# A nanobody against gamma-butyrobetaine dioxygenase

A lysine stands out at this site on gamma-butyrobetaine dioxygenase from Planctomycetaceae. It projects from a β-strand, offering a nanobody both a charged tip to pair with and a hydrocarbon stem to lean against.

Target sequence: MSVLPPESIKAQISTQVLEMTWQEQEKPFAIPFRVLRGLCPCAVCVNEMTGVRTYFVDDAPEDIQPEKMELIGNYAVKILWSDGHTTGLYTWEYLKKIQRESQSESQITDAL

Starting nanobody: EVQLVESGGGLVQPGGSLRLSCAASGFNFRHHGMSWVRQAPGKGLEWVAVIEDDGSDIDYVDSVKGRFTISRDNAKKSLYLQMNSLRAEDTAVYYCARVLIFIQGGPWYFDVRGQGTLVTVSS

Computed backbone of the complex, before any changes:
């Protein structure tokens, strides 16, 4: 709810990253396609009942890339992946969470 | 308010040249890829050219390759299309469009376009 849509989204096939330029931020954030695919939040990749992930980054093809992206309301992007996976709906909040975790070590290492 | 204002259209003979300009305002121009799209009379929209935010990735529809050059000036918040060796088939309203989602090599997703500028190629 409080997370604004990104200003722009760029899929860089040559470097295999998704770049997001968030509102009010100058520097884009880049995340590898393979990481993003492996972190897909859908019910195929994460068990709905237990919350346990069943599809991992290492399961994703090394050459995975987005073939199409669709905005879902004001709150998410759906990514249609080159392996035929089309159920991945990534909220802006979830993408921000991925960004935070990839840019820093856990709070345990910083909080001491 | 986001605005894109095209200019430079007109009547030109086959083989002639025109330079289109697009003035952008109301958004952070350097954070967006940009595109020219066109609509010939009675036809649907056709993508013509696209350029990344830093100018590093440029693509054209095959029918204009070698004849058209897209460029941008981020300091002036401006997009350009140099059109050379114009043909009757290039007759269209040309629109400047902002790219929201840029997939390298395509497809591209446009969220804003201007009012357009008419280019007529006729003897």
């Amino acid at each position: 709810m409080s997370v604004l849509p990104p200003e722009s989204i760029k899929a860089q096939i040559s470097t295999q990253v998704l770049e997001m330029t968030w509102q009010e931020q100058e520097k884009p954030f880049a995340i590898p396609f393979r990481v993003l695919r492996g972190l897909c939040p859908c019910a195929v990749c994460v068990n709905e009942m237990t919350g346990v992930r069943t599809y991992f980054v290492d399961d994703a093809p090394e050459d995975i890339q987005p073939e199409k992206m669709e905005l879902i309301g004001n709150y998410a992007v759906k990514i249609l992946w080159s392996d035929g996976h089309t159920t991945g709906l990534y909220t802006w909040e979830y993408l921000k969470k991925i960004q935070r975790e990839s840019q820093s070590e856990s709070q345990i290492t910083d909080a001491l | 308010e986001v605005q894109l204002v095209e200019s430079g259209g007109g009547l030109v003979q086959p083989g002639g040249s025109l330079r289109l300009s697009c003035a952008a305002s109301g958004f952070n121009f350097r954070h967006h890829g940009m595109s020219w799209v066109r609509q010939a009379p009675g036809k649907g929209l056709e993508w013509v050219a696209v350029i990344e935010d830093d100018g590093s990735d440029i693509d054209y529809v095959d029918s204009v390759k070698g004849r058209f050059t897209i460029s941008r000036d981020n300091a002036k918040k401006s997009l350009y299309l140099q059109m050379n060796s114009l043909r009757a088939e290039d007759t269209a309203v040309y629109y400047c469009a902002r790219v929201l989602i840029f997939i390298q090599g395509g497809p591209w997703y446009f969220d804003v376009r201007g009012q357009g500028t008419l280019v007529t190629v006729s003897s």

All structures and outcomes here are computed predictions, untested by experiment. Numbering runs sequentially along each chain and follows no antibody scheme.

The lysine is target K10, initially held by binder E52 and D53 in CDR2. The binder's CDR3 pairs backbone to backbone with target I9 and A11 on either side of it, while CDR1 meets the target's acidic E7 and E26. Each mutant is built on, and compared with, the best design so far, which we call the reference.

## The two ends of the target strand

In the modelled complex, N28R in CDR1 binds more favorably than the starting design. The asparagine only grazes target E7 and E26, whereas arginine lies against E7, forms a salt bridge with it and hydrogen-bonds to the Q25 backbone. Length and positive charge both seem suited to this acidic corner. The mutant becomes the reference.

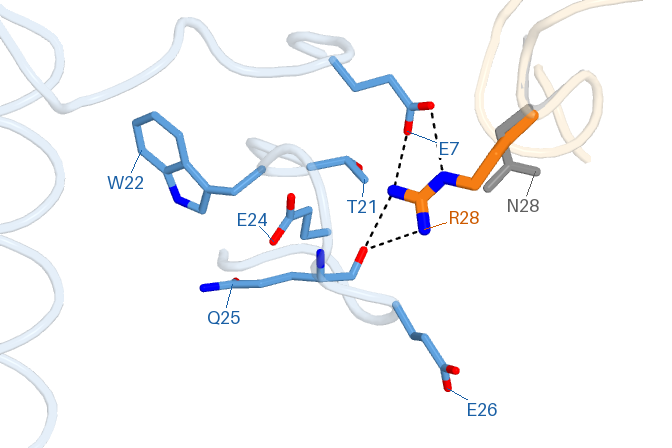
N28R, with the old side chain gray, the new one orange and target residues including E7, Q25 and E26 blue. Each close-up shows one of several predicted models, with close polar atoms joined by dashes; a bond that most other predictions lack is treated as absent in the text.

The predicted affinity of Q104W, in CDR3, comes out far behind the reference. Glutamine pairs its backbone with target A11, rests on Q12 and I13, and hydrogen-bonds to the I13 and S14 backbones and the S14 side chain. With tryptophan, the binder cannot be placed reliably. The bulky ring probably cannot reproduce that polar network.

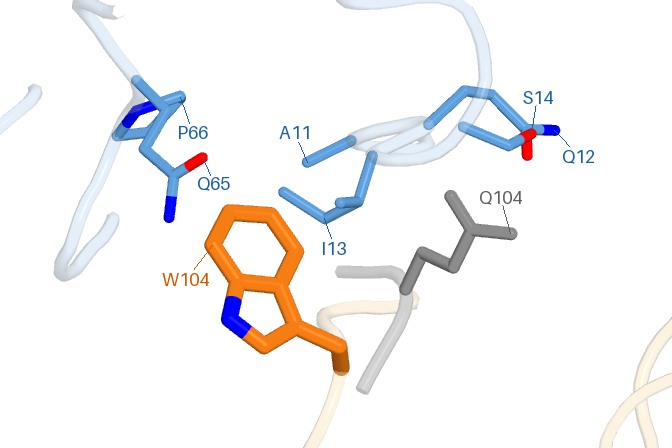
Q104W beside target A11, Q12, I13 and S14.

Introduced together, D53N in CDR2 and P107A in CDR3 are a setback for predicted binding. The salt bridge to target K10 becomes a hydrogen bond, and alanine loses proline's glancing contact with target E67. Binder H31 also lets go of target S8 and T21. Lost charge is a plausible cause, though the replacements are not separated.

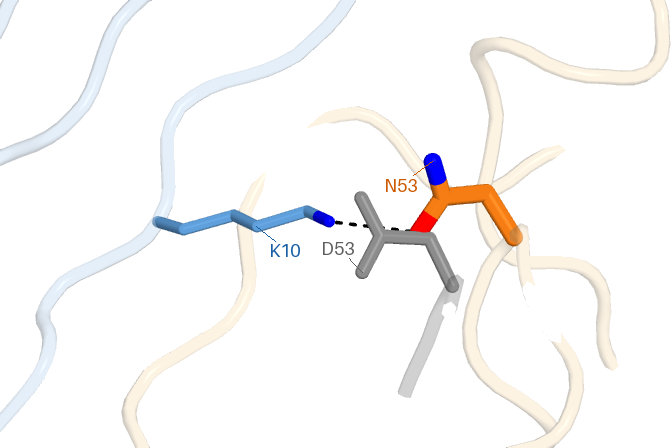
D53N facing target K10.

R28H is computed to be unfavorable against this target. Histidine still touches target E7 and hydrogen-bonds to it, but the salt bridge and the bond to the Q25 backbone disappear, and binder H31 leaves target T21. A shorter, mostly neutral side chain apparently does only part of arginine's job.

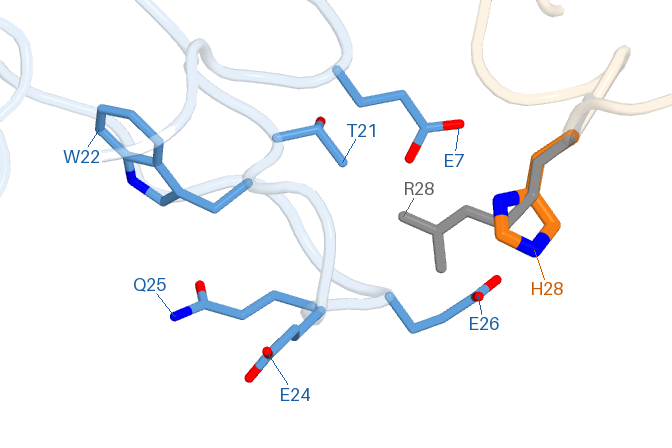
R28H near target E7, Q25 and E26.

## The hydrophobic surface under CDR3

I103M gives a binder predicted to be looser than the reference. Isoleucine sits on target A11 and M69; methionine keeps both and extends to P66 and E67. The added contacts do not explain the decline, although a flexible chain may cost more to hold still than a branched one.

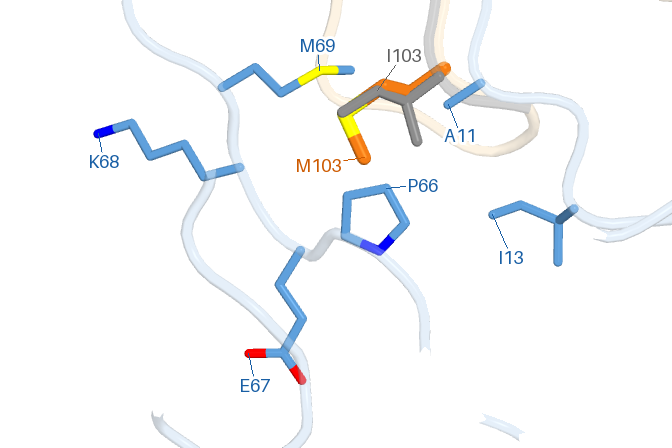
I103M among target A11, P66, E67 and M69.

Think of L100F with F102Y as a large upgrade to predicted binding. Leucine's side chain meets only target L71, while phenylalanine also reaches P6, E7, S8, I9 and W92, keeping the backbone bond to I9. Tyrosine at 102 preserves the pairing with target I9 and A11 and the contact with K10. Better filling around position 100 is an attractive explanation, but the gain belongs to the pair, and both enter the reference.

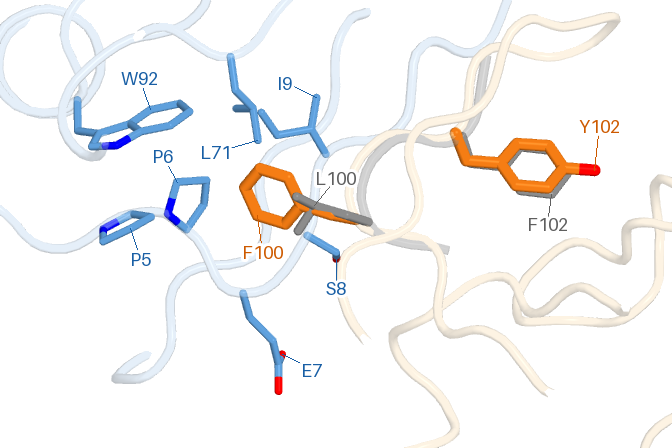
L100F and F102Y, with target P6, I9, L71 and W92.

## The charged contacts and the CDR3 flank

Set against this reference, E52D in CDR2 with Y109I in CDR3 comes out ahead in computed affinity. Aspartate retains glutamate's packing and salt bridge with target K10, and isoleucine touches target L71 as tyrosine does in the reference. Binder F100 stops packing against target I9, and binder I101 against target L71. These contacts offer no clear reason for the gain. Both replacements are carried forward.

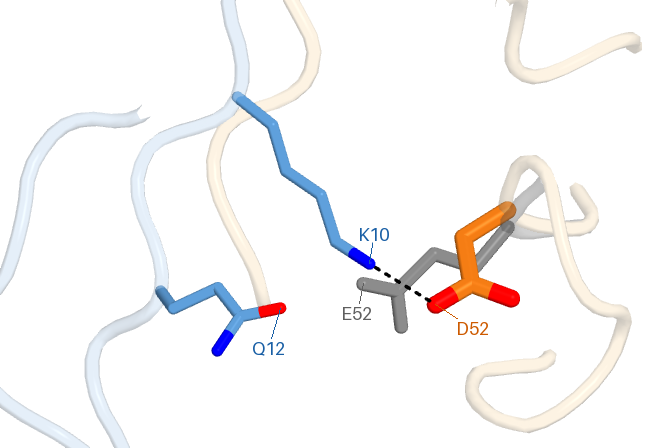
E52D beside target K10 and Q12.

In this binder, R30N in CDR1 with G106A in CDR3 is a major setback for modelled binding. Asparagine gives up arginine's salt bridge to target E26, while position 106 just brushes target E67 either way. Binder D52, Q104 and P107 also each lose a contact, with target K10, S14 and K68 respectively. The missing charge could be responsible, as could a loop shape that needs glycine.

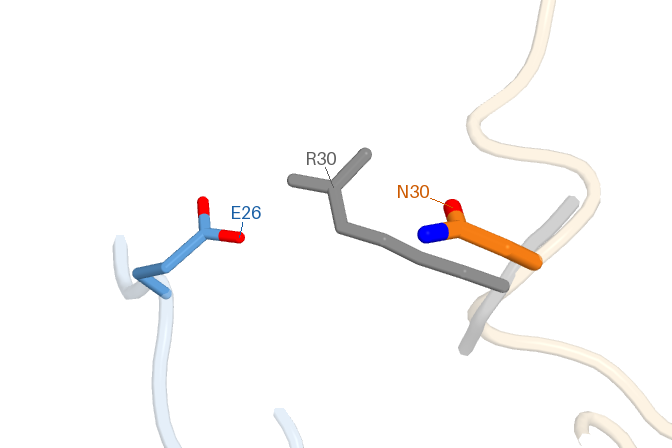
R30N opposite target E26.

For P107G, the prediction is unfavorable. Proline now rests against target K68, and glycine makes no lasting contact, although binder I101 regains target L71. Removing the ring probably costs both a small packing surface and some stiffness in CDR3.

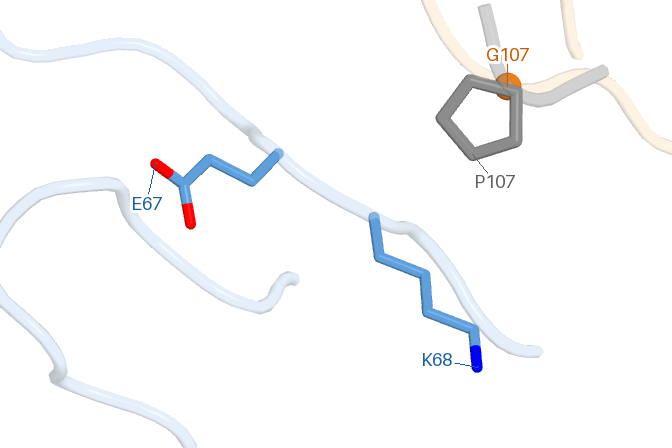
P107G next to target E67 and K68.

F100L with I109P is expected to bind far more loosely than the reference. Leucine keeps target L71 and the I9 backbone bond but loses P6, E7, S8 and W92, and proline loses isoleucine's hold on L71. Binder I103 shifts from target K68 and M69 toward P66, and binder Q104 loses its backbone bond to target A11. Either replacement might unsettle the loop this way.

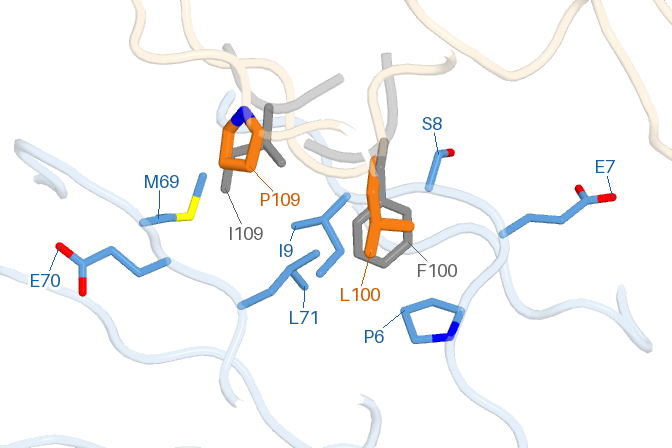
F100L and I109P, with target P6, I9, M69 and L71.

## Along the paired strands and into CDR1

Consider R28K with Q104L a steep downgrade to predicted binding. In the current reference, arginine bridges target E7 and E26 and hydrogen-bonds to the backbones of W22, Q23 and Q25. Lysine merely skims that area, suggesting that charge alone cannot replace arginine's spread of hydrogen-bond donors. Leucine keeps only a contact with target I13. Polar networks vanish at both ends of the site, so the cost cannot be assigned to either.

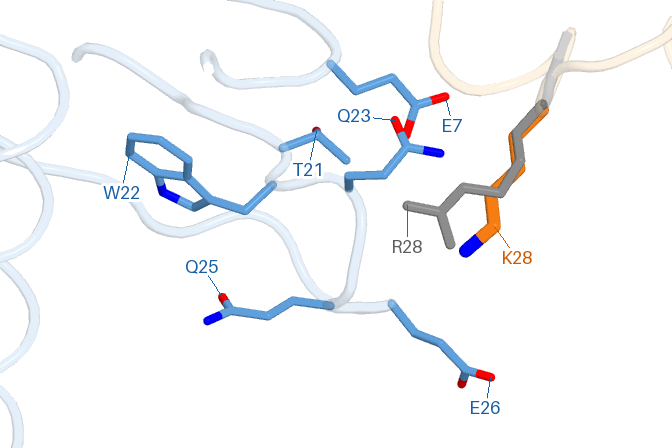
R28K near target E7, W22, Q23, Q25 and E26.

When the complex is modelled, I103E binds far less favorably than the reference. Isoleucine lies against target A11, K68 and M69, while the glutamate mutant has no dependable docked arrangement. Despite the nearby lysine, this spot seems to behave as a nonpolar surface, where burying a carboxylate would be expensive.

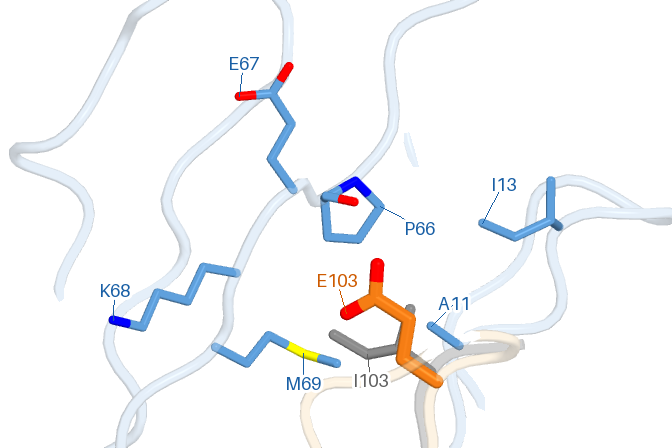
I103E among target A11, K68 and M69.

The computed affinity of H32W in CDR1 with I101H in CDR3 falls far behind the reference. Binder H32 fits against target E7 and S8 and bonds to the E7 backbone, while binder I101 covers target I9 and M69. The mutant's placement is too uncertain to read contacts from. Crowding at 32 and added polarity at 101 are both possible causes.

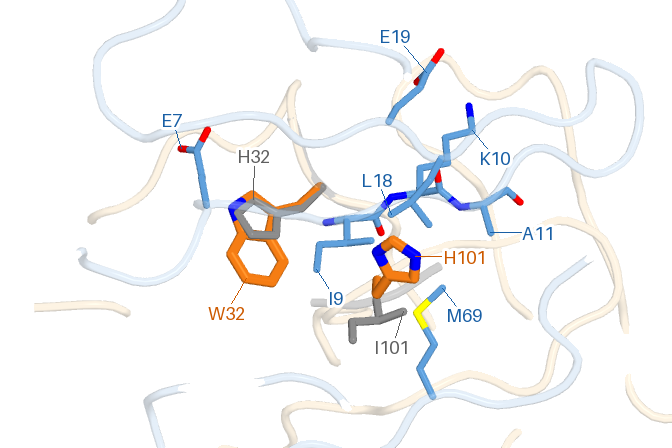
I101H and H32W laid onto the reference pose, with target E7, I9 and M69.

Brought in together, D52Q and Y102W set predicted binding back. Glutamine still leans on target K10 but cannot form the salt bridge. Tryptophan keeps tyrosine's backbone bonds to target I9 and A11 and its contact with K10. The lost charge pair is the visible difference, though the larger ring may contribute.

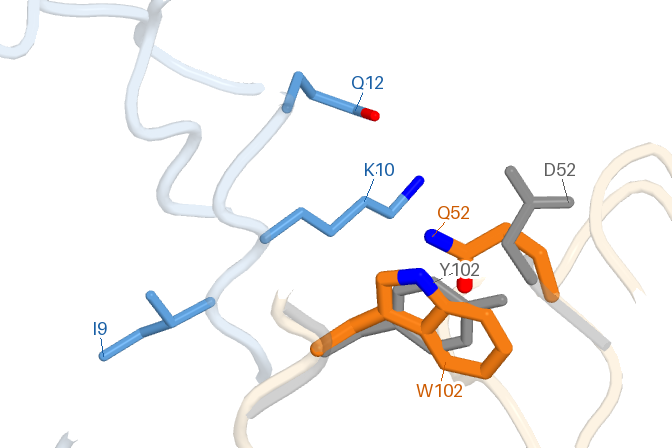
Y102W and D52Q around target I9, K10 and Q12.

F100R with I103F is computed to be strongly unfavorable. Arginine hydrogen-bonds to the backbones of target P6 and E7 but gives up the ring's packing, including L71 and W92. Phenylalanine at 103 adds target P66 and E67, much as methionine does. Binder R28, P107 and I109 lose packing too. The new contacts apparently cannot make up for a poorer hydrophobic fit.

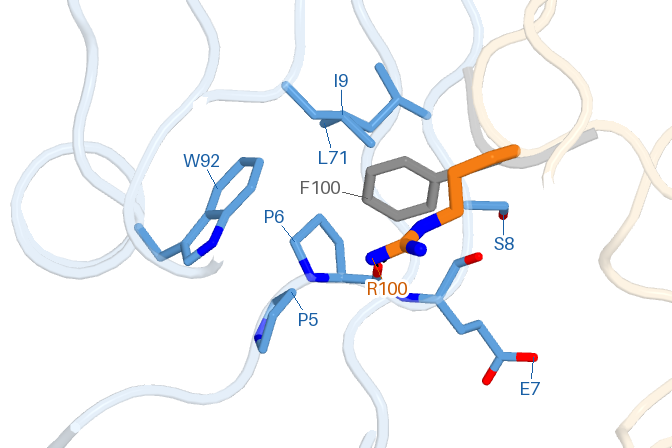
F100R among target P6, E7, L71 and W92.

Y102I yields a binder predicted to be much looser than the reference. Isoleucine retains the backbone bonds to target I9 and A11 and still touches K10, so its own contacts do not explain the drop. Elsewhere some contacts form, while binder D52 and P107 stop packing against target K10 and K68. Perhaps a flat ring supports the lysine's stem better than a branched chain does.

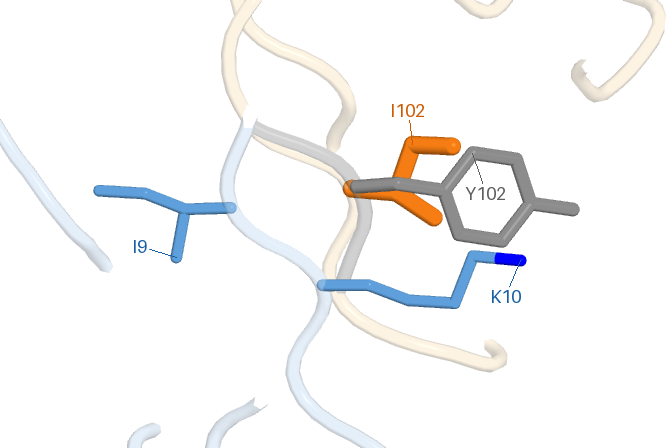
Y102I beside target I9 and K10.

Think of R28N with I103D as a severe downgrade to modelled binding. It removes arginine's network around target E7 and E26 and puts an acid where isoleucine meets target A11, K68 and M69. No trustworthy complex emerges. This agrees with the earlier results for asparagine at 28 and glutamate at 103, without showing each replacement's share.

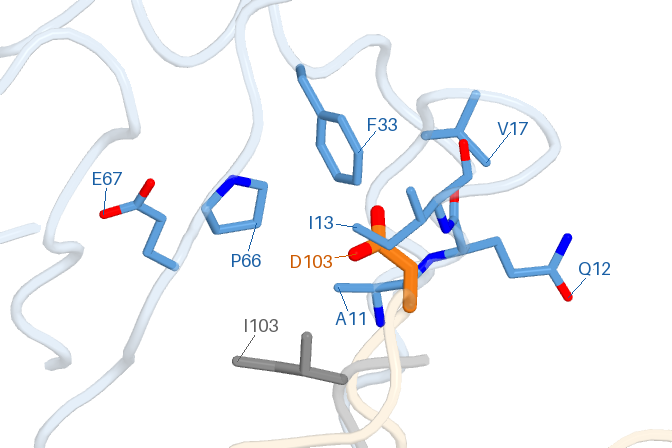
I103D laid onto the reference pose, near target A11, I13 and P66.

In the simulated complex, F100D with I109Y binds far less favorably than the reference. Aspartate keeps only the backbone bond to target I9, and tyrosine trades isoleucine's contact with target L71 for a hydrogen bond to the M69 backbone. Earlier references accommodate that tyrosine, so replacing the ring with a charge is the likelier problem, though it is not tested alone.

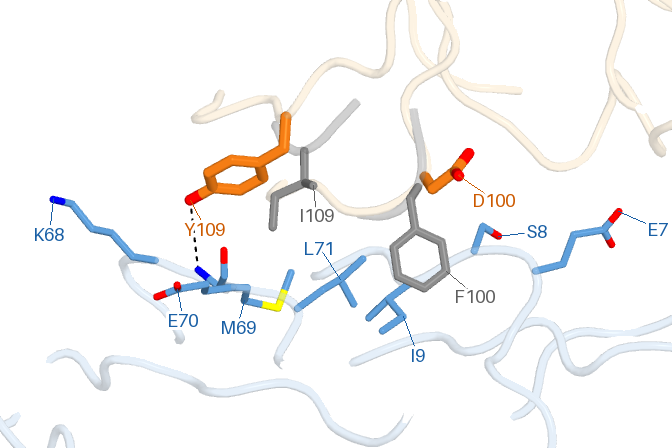
F100D and I109Y, with target I9, M69 and L71.

The expected affinity of R28P comes out behind the reference. Proline touches target E7 and E24 but makes none of arginine's salt bridges or hydrogen bonds, and binder H31 stops packing against target E7. As with histidine, simple contact seems a poor substitute for a long, charged donor.

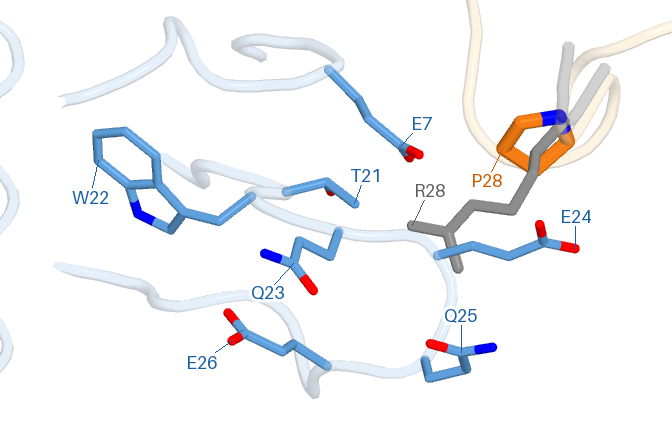
R28P near target E7, E24 and E26.

## What the site asks of a binder

The best design overall carries N28R, E52D, L100F, F102Y and Y109I. It is predicted to bind far better than the start, with a confidently modelled interface.

Final sequence: EVQLVESGGGLVQPGGSLRLSCAASGFRFRHHGMSWVRQAPGKGLEWVAVIDDDGSDIDYVDSVKGRFTISRDNAKKSLYLQMNSLRAEDTAVYYCARVFIYIQGGPWIFDVRGQGTLVTVSS

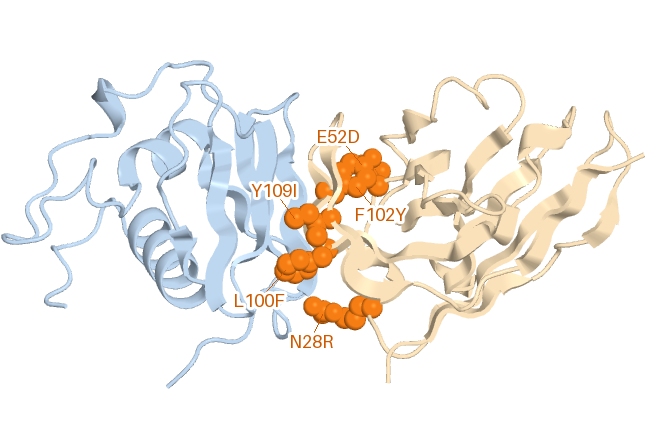
The whole final complex, with the target pale blue, the binder pale orange and side chains that differ from the start as orange spheres.

The predictions favor a CDR3 that pairs its backbone with target I9 and A11 and fits its side chains closely to the surrounding surface. On the binder, that means an aromatic ring at 102 against target K10, a compact, branched isoleucine at 103, and glutamine at 104 to bond with target I13 and S14. Proline is preferred to glycine at binder position 107. Phenylalanine at 100, reaching target L71 and W92, and isoleucines at binder 101 and 109 also belong to the favored set, though their evidence comes only from paired replacements.

Around that core, the predictions favor complementary charge. Arginine at binder 28 has the clearest support, engaging target E7, E26 and the nearby backbone. Paired mutants also argue for keeping binder R30 opposite target E26, and acids at binder 52 and 53 beside target K10.

The changes to avoid are charges at binder positions 100 and 103, bulky or nonpolar substitutes for Q104, and loss of the surrounding salt bridges. Touching more of the target is not enough in these models: each side chain needs the shape and chemistry of the patch it faces.